Mutating a minibinder against a DUF3349 domain-containing protein

The target is a DUF3349 domain-containing protein from Corynebacterium.

Target sequence: MNKDFFSWVEEYLADGDWPSLYDVYRFFGYDPFAPTREEIAASINAIFATGKLKIMLVNPVIKKVFTPGEADVEEVIEEVASQDPDFSMMAYFIDVIKD

Starting binder sequence: SLVKAQARNVKIFEDMVAAGGYTEAEKQELIGRIEKAISFNEGLYAASGDEEFNRLVQKLKRIKRAAEKLN

Computed backbone of the complex, before any changes:
């Protein structure tokens, strides 16, 4: 299905790109610069519910990878929600778990 | 890749500025977001040495100047 979330992510990855959390918020119809905590949670849960996607935090100082089944999902949600929303665009990216 | 993802973010800002139609408060918010993107990419350049991030910084600075001219 062309508009299914996982297929949409795969289109970015096939082009050598990484969708950000900003892009995910837009995909679900949320305001990407001002998502509510509930919208952040729904987005992160949707990513992990695929079982195939990881979230990467990549900034000049820190690189972290959050995988379903290993990551504390509530901790990831709280970390994202507590930060400047612009970091969802700049630092949080989505990739497939298996390289 | 990170460079491509950051380049796409720059394109998003370029398109936002080109669209226009902002109140003064919205204009200042947009400029502030662009300034954060500049600082972030300066940090990526400093950390990696990859000239592509510096190129993005220069493009963002041009976009910021264009945003400053919005009504």
């Amino acid at each position: 299905m062309n508009k299914d979330f996982f297929s949409w992510v795969e289109e970015y990855l096939a082009d050598g790109d990484w969708p950000s959390l900003y892009d995910v918020y837009r995909f679900f119809g949320y305001d990407p610069f001002a998502p509510t905590r509930e919208e952040i949670a729904a987005s992160i849960n949707a990513i992990f519910a695929t079982g195939k996607l990881k979230i990467m935090l990549v900034n000049p100082v820190i690189k972290k990878v959050f995988t379903p089944g290993e990551a504390d999902v509530e901790e990831v949600i709280e970390e994202v929600a507590s930060q400047d929303p612009d970091f969802s665009m700049m630092a949080y990216f989505i990739d497939v778990i298996k390289d | 890749s990170l460079v491509k993802a950051q380049a796409r973010n720059v394109k998003i800002f370029e398109d936002m500025v080109a669209a226009g139609g902002y109140t003064e408060a919205e204009k200042q918010e947009l400029i502030g977001r662009i300034e954060k993107a500049i600082s972030f990419n300066e940090g990526l350049y400093a950390a990696s040495g990859d000239e592509e991030f510096n190129r993005l910084v220069q493009k963002l600075k041009r976009i910021k100047r264009a945003a400053e001219k919005l009504n």

Every structure here is a model, and whether a mutation helps, harms or preserves binding is computed rather than measured.

Introduce N9D into the starting design, our first incumbent, and what you get is a steep decline in predicted binding. N9, in the binder's first helix, lies against target M89 and hydrogen-bonds to its backbone. The variant cannot be placed reliably on the target. Aspartate keeps asparagine's shape but is charged and cannot donate a hydrogen bond, so the site probably needs a neutral amide.

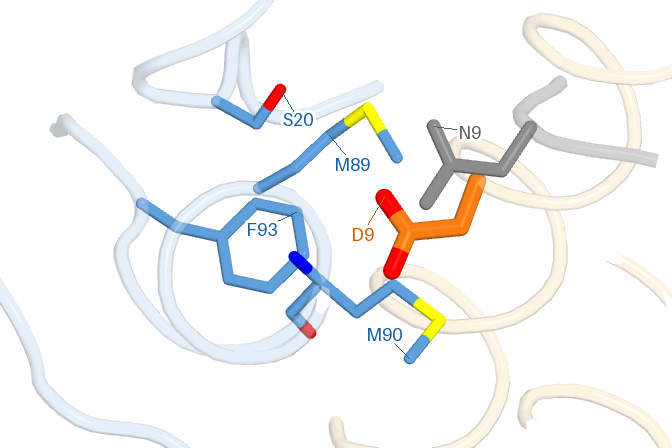
N9D beside target S20, M89, M90 and F93, with the old side chain in gray, the new one in orange and target residues in blue. These views use one predicted model apiece and draw its polar contacts as dashes; the text counts only contacts that most of the models share.

The prediction is that L2F weakens binding. Near the start of the first helix, binder L2 rests against target W18, V58 and F93. Phenylalanine keeps these neighbors and also reaches P60, so the contacts do not explain the loss. A rigid ring may simply fit less comfortably than leucine.

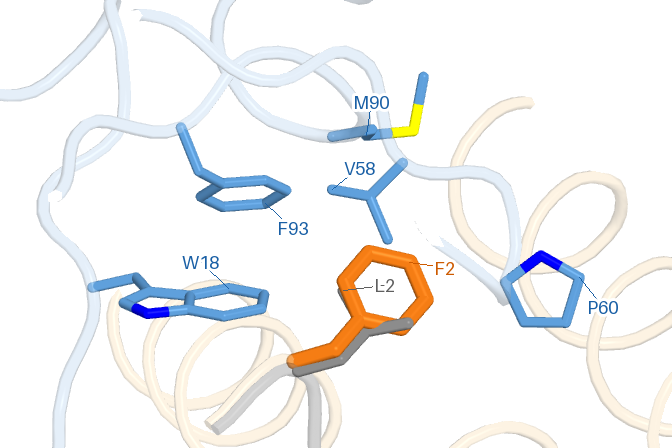
L2F among target W18, V58, P60, M90 and F93.

The binder is altered by N9T, and its modelled grip is thereby greatly loosened. Threonine still touches target M89 but misses the backbone hydrogen bond. Nearby, binder K4 loses its salt bridge to target D15, and binder R8 gains a hydrogen bond to Y12 while losing its packing with D17 and its bond to the W18 backbone. The asparagine may help seat the whole helix.

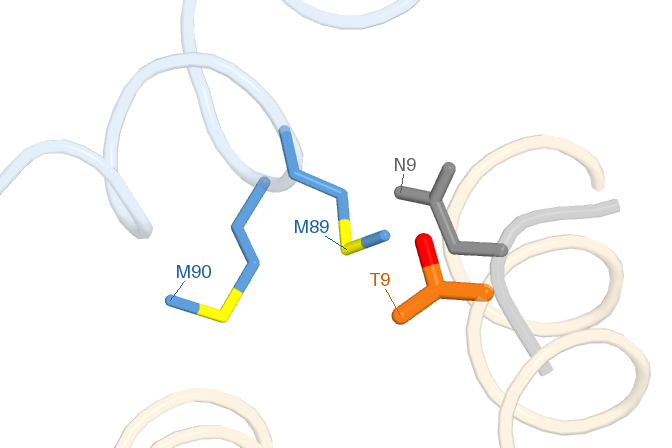
N9T beside target M89 and M90.

Next is L2T+R8Y+R33Y+A37T; relative to the incumbent, predicted binding deteriorates sharply. No dependable complex emerges. In the incumbent, binder R8 forms salt bridges with target D17 and D23, and binder R33, in the second helix, forms one with D86. Tyrosines can supply neither charge. Threonine also shrinks the hydrophobic side chain at position 2 and replaces A37, which only grazes target M90. We cannot divide the blame among these mutations.

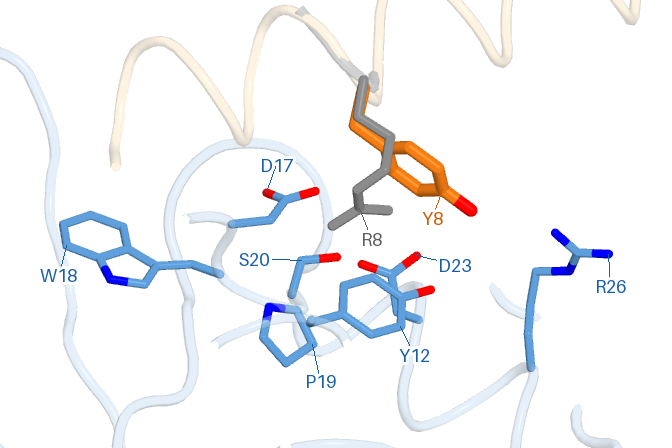
R8Y, laid onto the incumbent's pose, near target Y12, D17, W18, D23 and R26.

Introduce R33H and the result is an improvement in predicted binding. Histidine keeps the arginine's packing with target F33 and D86 and exchanges the salt bridge to D86 for a hydrogen bond. Binder F13 now meets target F33 too. Perhaps the compact ring lets these side chains gather more snugly while still giving the aspartate a polar partner. This variant becomes the incumbent.

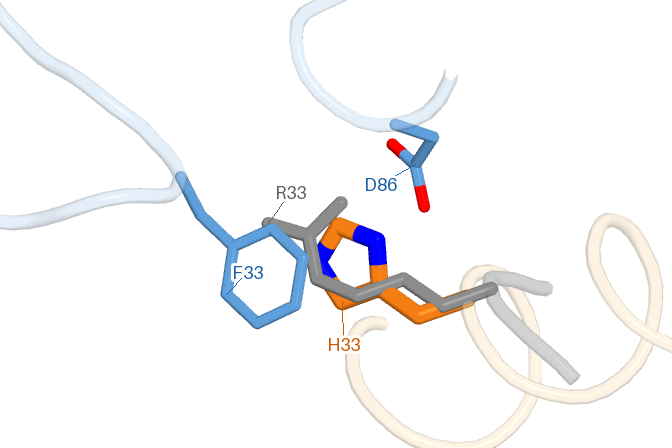
Binder mutation R33H beside target F33 and D86.

The expectation from modelling is that R8H+F13E+F40A+L44Q weakens binding severely. The variant finds no well-defined position on the target. Besides giving up R8, it puts a charge where binder F13 meets target F33 and M89, removes the F40 ring that covers N59, F87, M90 and A91, and makes L44 polar beside P60. Any of these could be costly, and none is tested alone here.

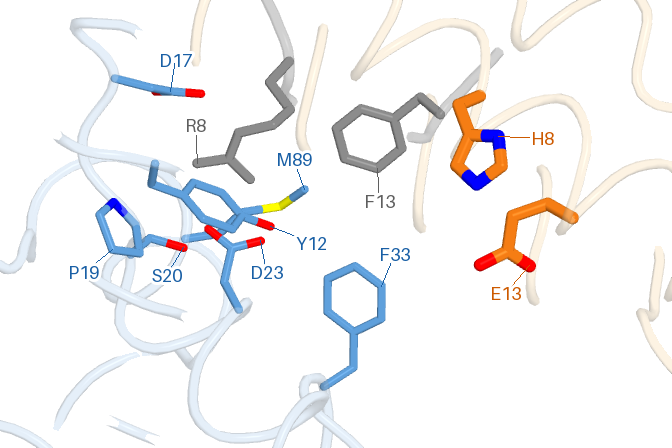
R8H and F13E, laid onto the incumbent's pose, near target Y12, D17, D23, F33 and M89.

The binder is altered by A37V, and its computed grip stays about as it was. Alanine and valine at this second-helix position both contact target M90. There seems to be room for a slightly larger nonpolar group, but valine finds no new partner. The incumbent keeps A37.

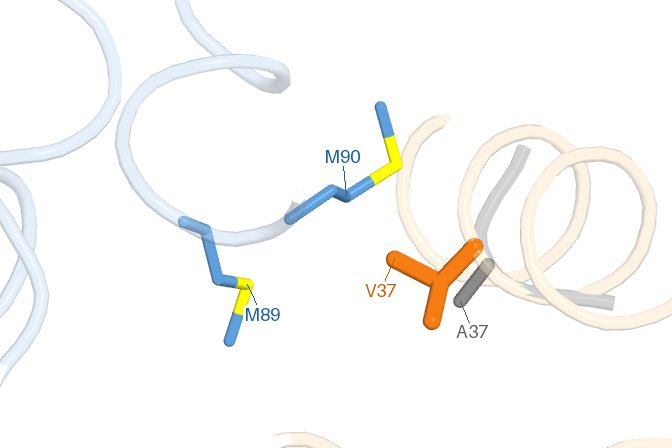
A37V beside target M89 and M90.

Now N9T is tried with H33 in place; against this incumbent, predicted binding deteriorates. The drop is clear, though smaller than before. Threonine again touches target M89 without bonding to its backbone, and the backbone hydrogen bonds from binder S1 to target G16 and from binder K4 to D15 disappear. In both backgrounds, then, losing the amide accompanies losses earlier in the chain.

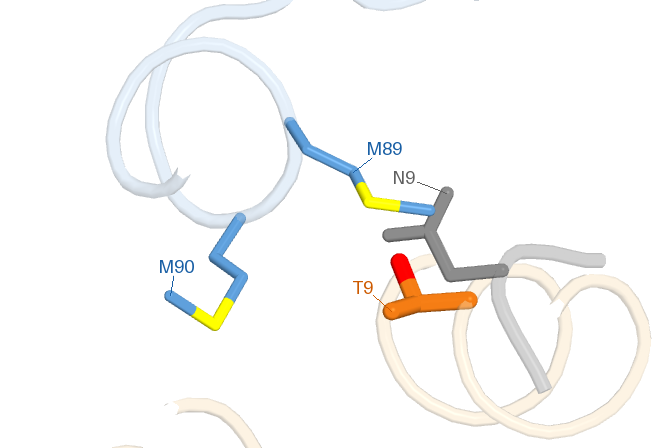
N9T in the H33 background, beside target M89 and M90.

Introduce R8F and you get a large decline in predicted binding. The phenyl ring preserves arginine's contact with target Y12, but the salt bridges to D17 and D23 and the hydrogen bond to the W18 backbone all go. Binder K4 also loses its bond to the D15 backbone. Hydrophobic contact is apparently a poor substitute for arginine's polar network.

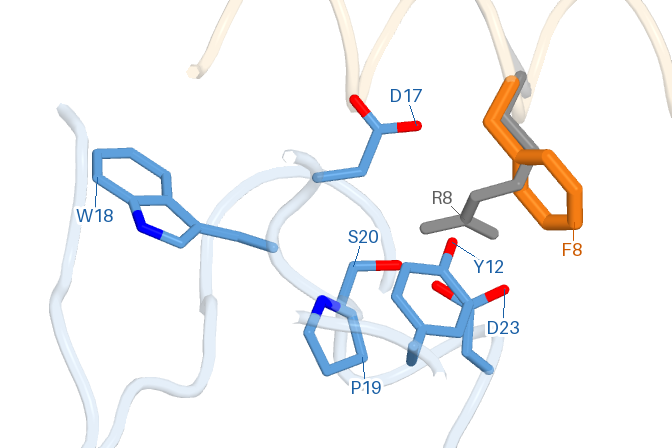
R8F near target Y12, D17, W18, S20 and D23.

The prediction is that Q6H+A19K+A37M+A47V strengthens binding. In the first helix, H6 keeps glutamine's hydrogen bond to the target M90 backbone and adds packing against M90 and F93, while position 19 remains clear of the target. In the second, M37 and V47 meet M90 and P60, as the alanines did. Binder L2 trades a contact with target P60 for one with W18, and binder F40 picks up P60. Fuller coverage of this nonpolar surface is a plausible reason, though no single mutation can take the credit. All four enter the incumbent.

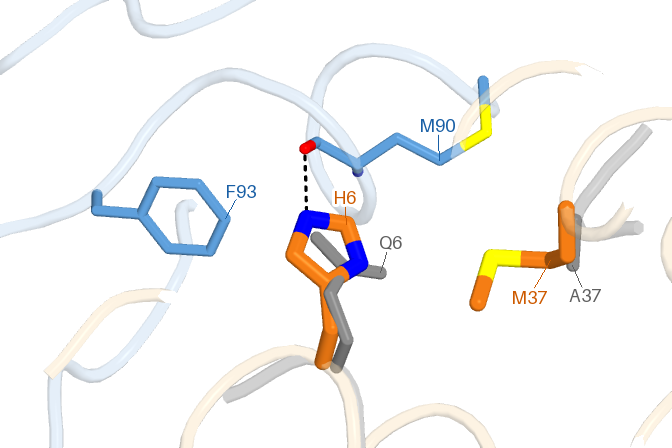
Q6H and A37M beside target M90 and F93.

The binder is altered by N41V, and its modelled grip is thereby tightened. Neither asparagine nor valine at this second-helix position makes a lasting contact with the target, and the only gain is packing between binder K4 and target D15. That hardly explains the result, which may instead reflect better packing within the binder. V41 is carried forward.

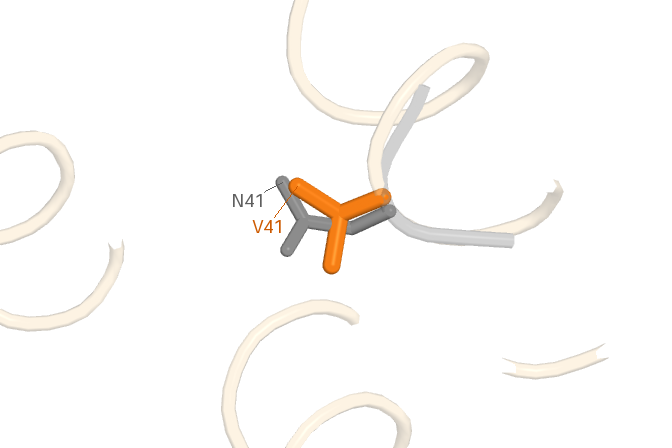
N41V, with no target residue close enough to be drawn.

Next is R8I; relative to the incumbent, predicted binding deteriorates badly. The model cannot settle on a bound arrangement. Isoleucine is short, branched and nonpolar, with nothing to offer target D17, D23 or the W18 backbone. As with phenylalanine, losing arginine's reach and hydrogen-bonding tip is the likely cause.

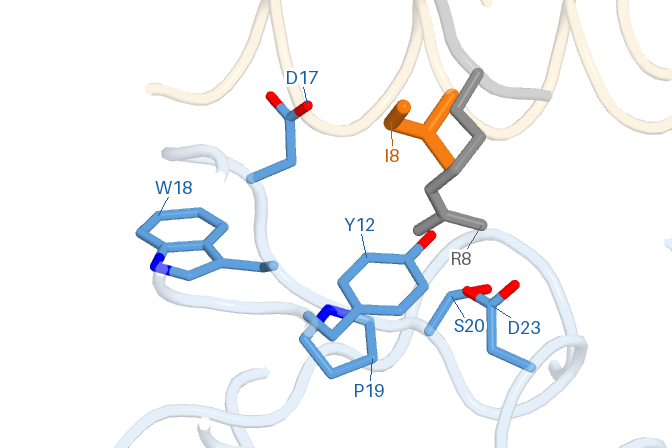
R8I near target Y12, D17, W18, S20 and D23.

Introduce R8K+K36Y+M37F+V47F and what follows is a steep fall in predicted binding. No trustworthy pose remains. Lysine keeps the charge at position 8 but lacks arginine's broad guanidinium group. Tyrosine removes the salt bridges from binder K36 to target D84 and D86, and bulky rings replace M37, beside target M89 and M90, and V47, beside P60. With so much changed, we cannot tell whether lysine alone would serve.

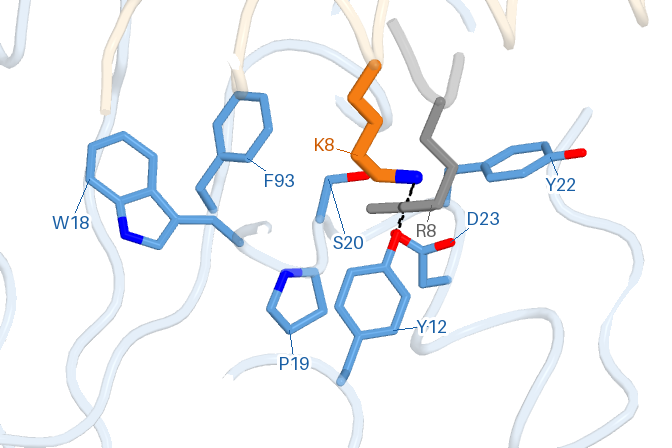
R8K near target Y12, W18, S20, Y22 and D23.

The forecast is that F13V weakens binding greatly. From the first helix, binder F13 spans target F33 and M89. Valine no longer reaches F33 and only brushes M89. Since both side chains are hydrophobic, size probably matters here, although valine's poorer helix propensity may contribute.

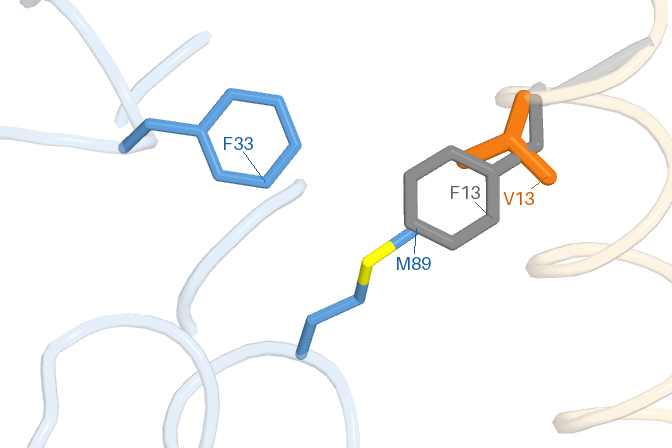
F13V beside target F33 and M89.

The binder is altered by K36E, and its predicted grip is thereby much loosened. Binder K36 lies along target D84 and D86 and forms salt bridges with both. Glutamate would face these acids with a negative charge of its own, and the variant yields no credible complex. Attraction has presumably become repulsion.

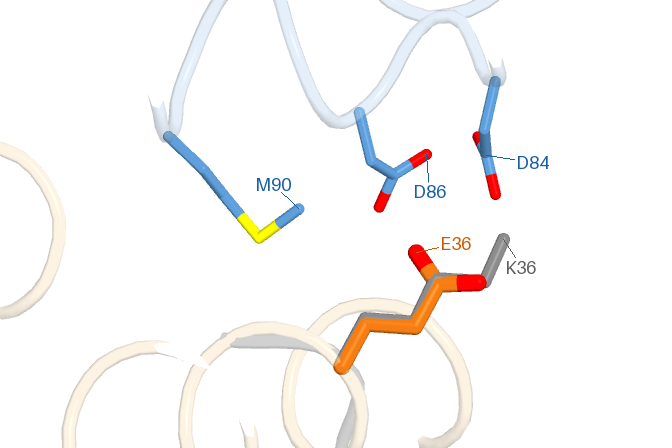
K36E, laid onto the incumbent's pose, near target D84, D86 and M90.

Next is M37R; compared with the incumbent, computed binding deteriorates sharply. Arginine retains the contacts with target M89 and M90 and even adds a hydrogen bond to the M89 backbone. However, binder H6 loses target F93 and binder F40 loses P60 and A91, while L2 picks up P60. A long, charged side chain among methionines probably disturbs the surrounding packing by more than the new bond repays.

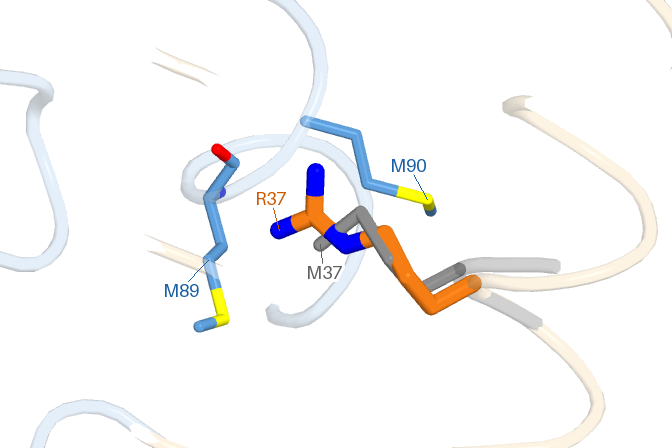
M37R beside target M89 and M90.

Introduce K4R and what you get is a large decline in predicted binding. Binder K4 lies against target D15 and D17, forming a salt bridge with D15 and a hydrogen bond to its backbone. Arginine preserves the charge, yet the variant cannot be positioned with any certainty. The contacts offer no explanation, though lysine's smaller tip may suit this spot better.

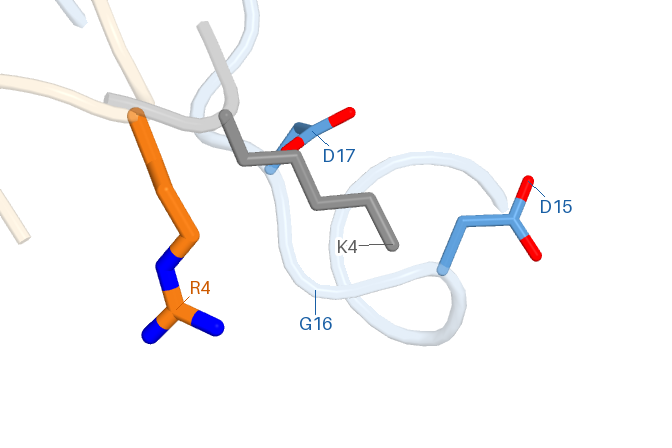
K4R near target D15, G16 and D17.

The prediction is that R8E weakens binding. Glutamate gives up arginine's interactions and sits close to the like charge of target D17. Binder K4 loses its packing and salt bridge with D15, and binder H6 loses F93, while L2 gains P60. Curiously, the drop is smaller than for phenylalanine or isoleucine, so charge alone cannot account for this position. What these replacements share is the loss of arginine's polar network.

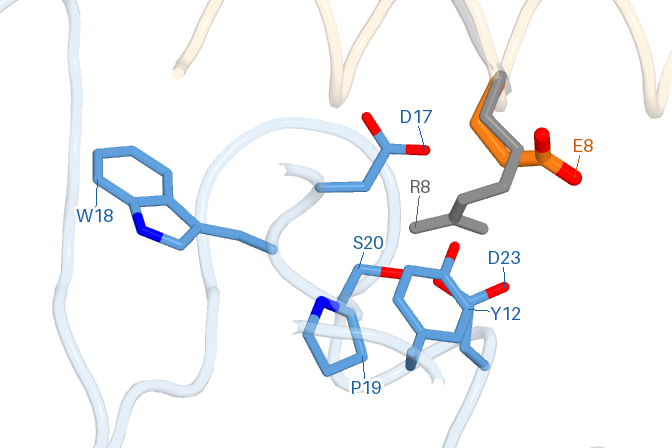
R8E near target Y12, D17, W18, S20 and D23.

The binder is altered by H6M, and its modelled grip is thereby greatly loosened. Methionine still contacts target M90 and F93 but cannot make the bond to the M90 backbone that both glutamine and histidine provide. Binder L2 shifts from target W18 to P60, and binder F40 loses P60 and A91. That hydrogen bond may hold the neighboring hydrophobic contacts in register.

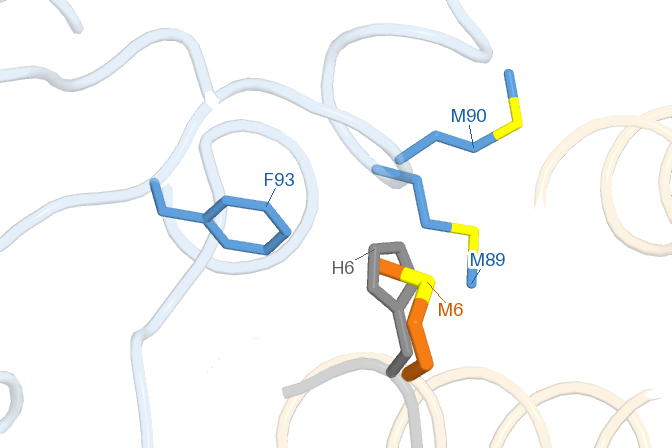
H6M beside target M89, M90 and F93.

The best design overall is the incumbent carrying Q6H+A19K+R33H+A37M+N41V+A47V. It is predicted to bind far better than the starting design, and its interface is modelled with confidence.

Final binder sequence: SLVKAHARNVKIFEDMVAKGGYTEAEKQELIGHIEKMISFVEGLYAVSGDEEFNRLVQKLKRIKRAAEKLN

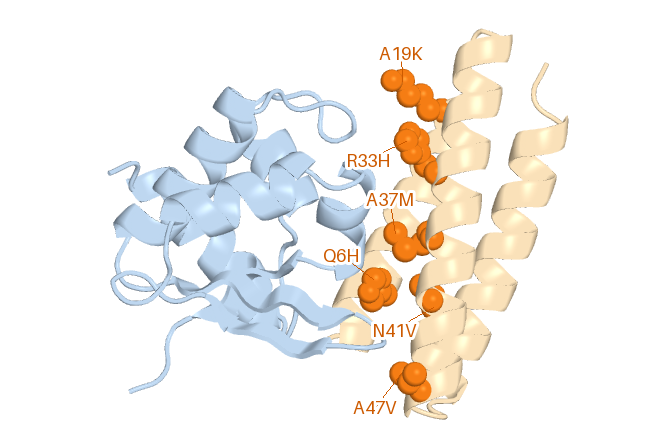
The whole final complex, with the target in pale blue, the binder in pale orange and side chains that differ from the start as orange spheres.

For this target, the predictions favor a hydrophobic center held in place by specific polar contacts. In the binder's first helix, they favor hydrogen-bonding side chains at positions 6 and 9, histidine and asparagine in the best design, to meet the backbone of target M90 and M89. They favor a large aromatic at 13 to span target F33 and M89, and leucine over phenylalanine at 2. Binder F40 covers the patch around target P60, F87, M90 and A91, with L44 and V47 alongside, although none of these is tested alone. Position 37 accommodates alanine, valine or methionine, and valine is preferred to asparagine at 41, away from the target.

Opposite the target's acids, the predictions favor lysine at binder position 4 for D15, arginine at 8 for D17 and D23, lysine at 36 for D84 and D86, and histidine at 33 for D86. They argue against acids at 8, 9 or 36, arginine at 4 or 37, a small side chain at 13, and any trade of the polar contacts at 6 or 8 for hydrophobic packing alone.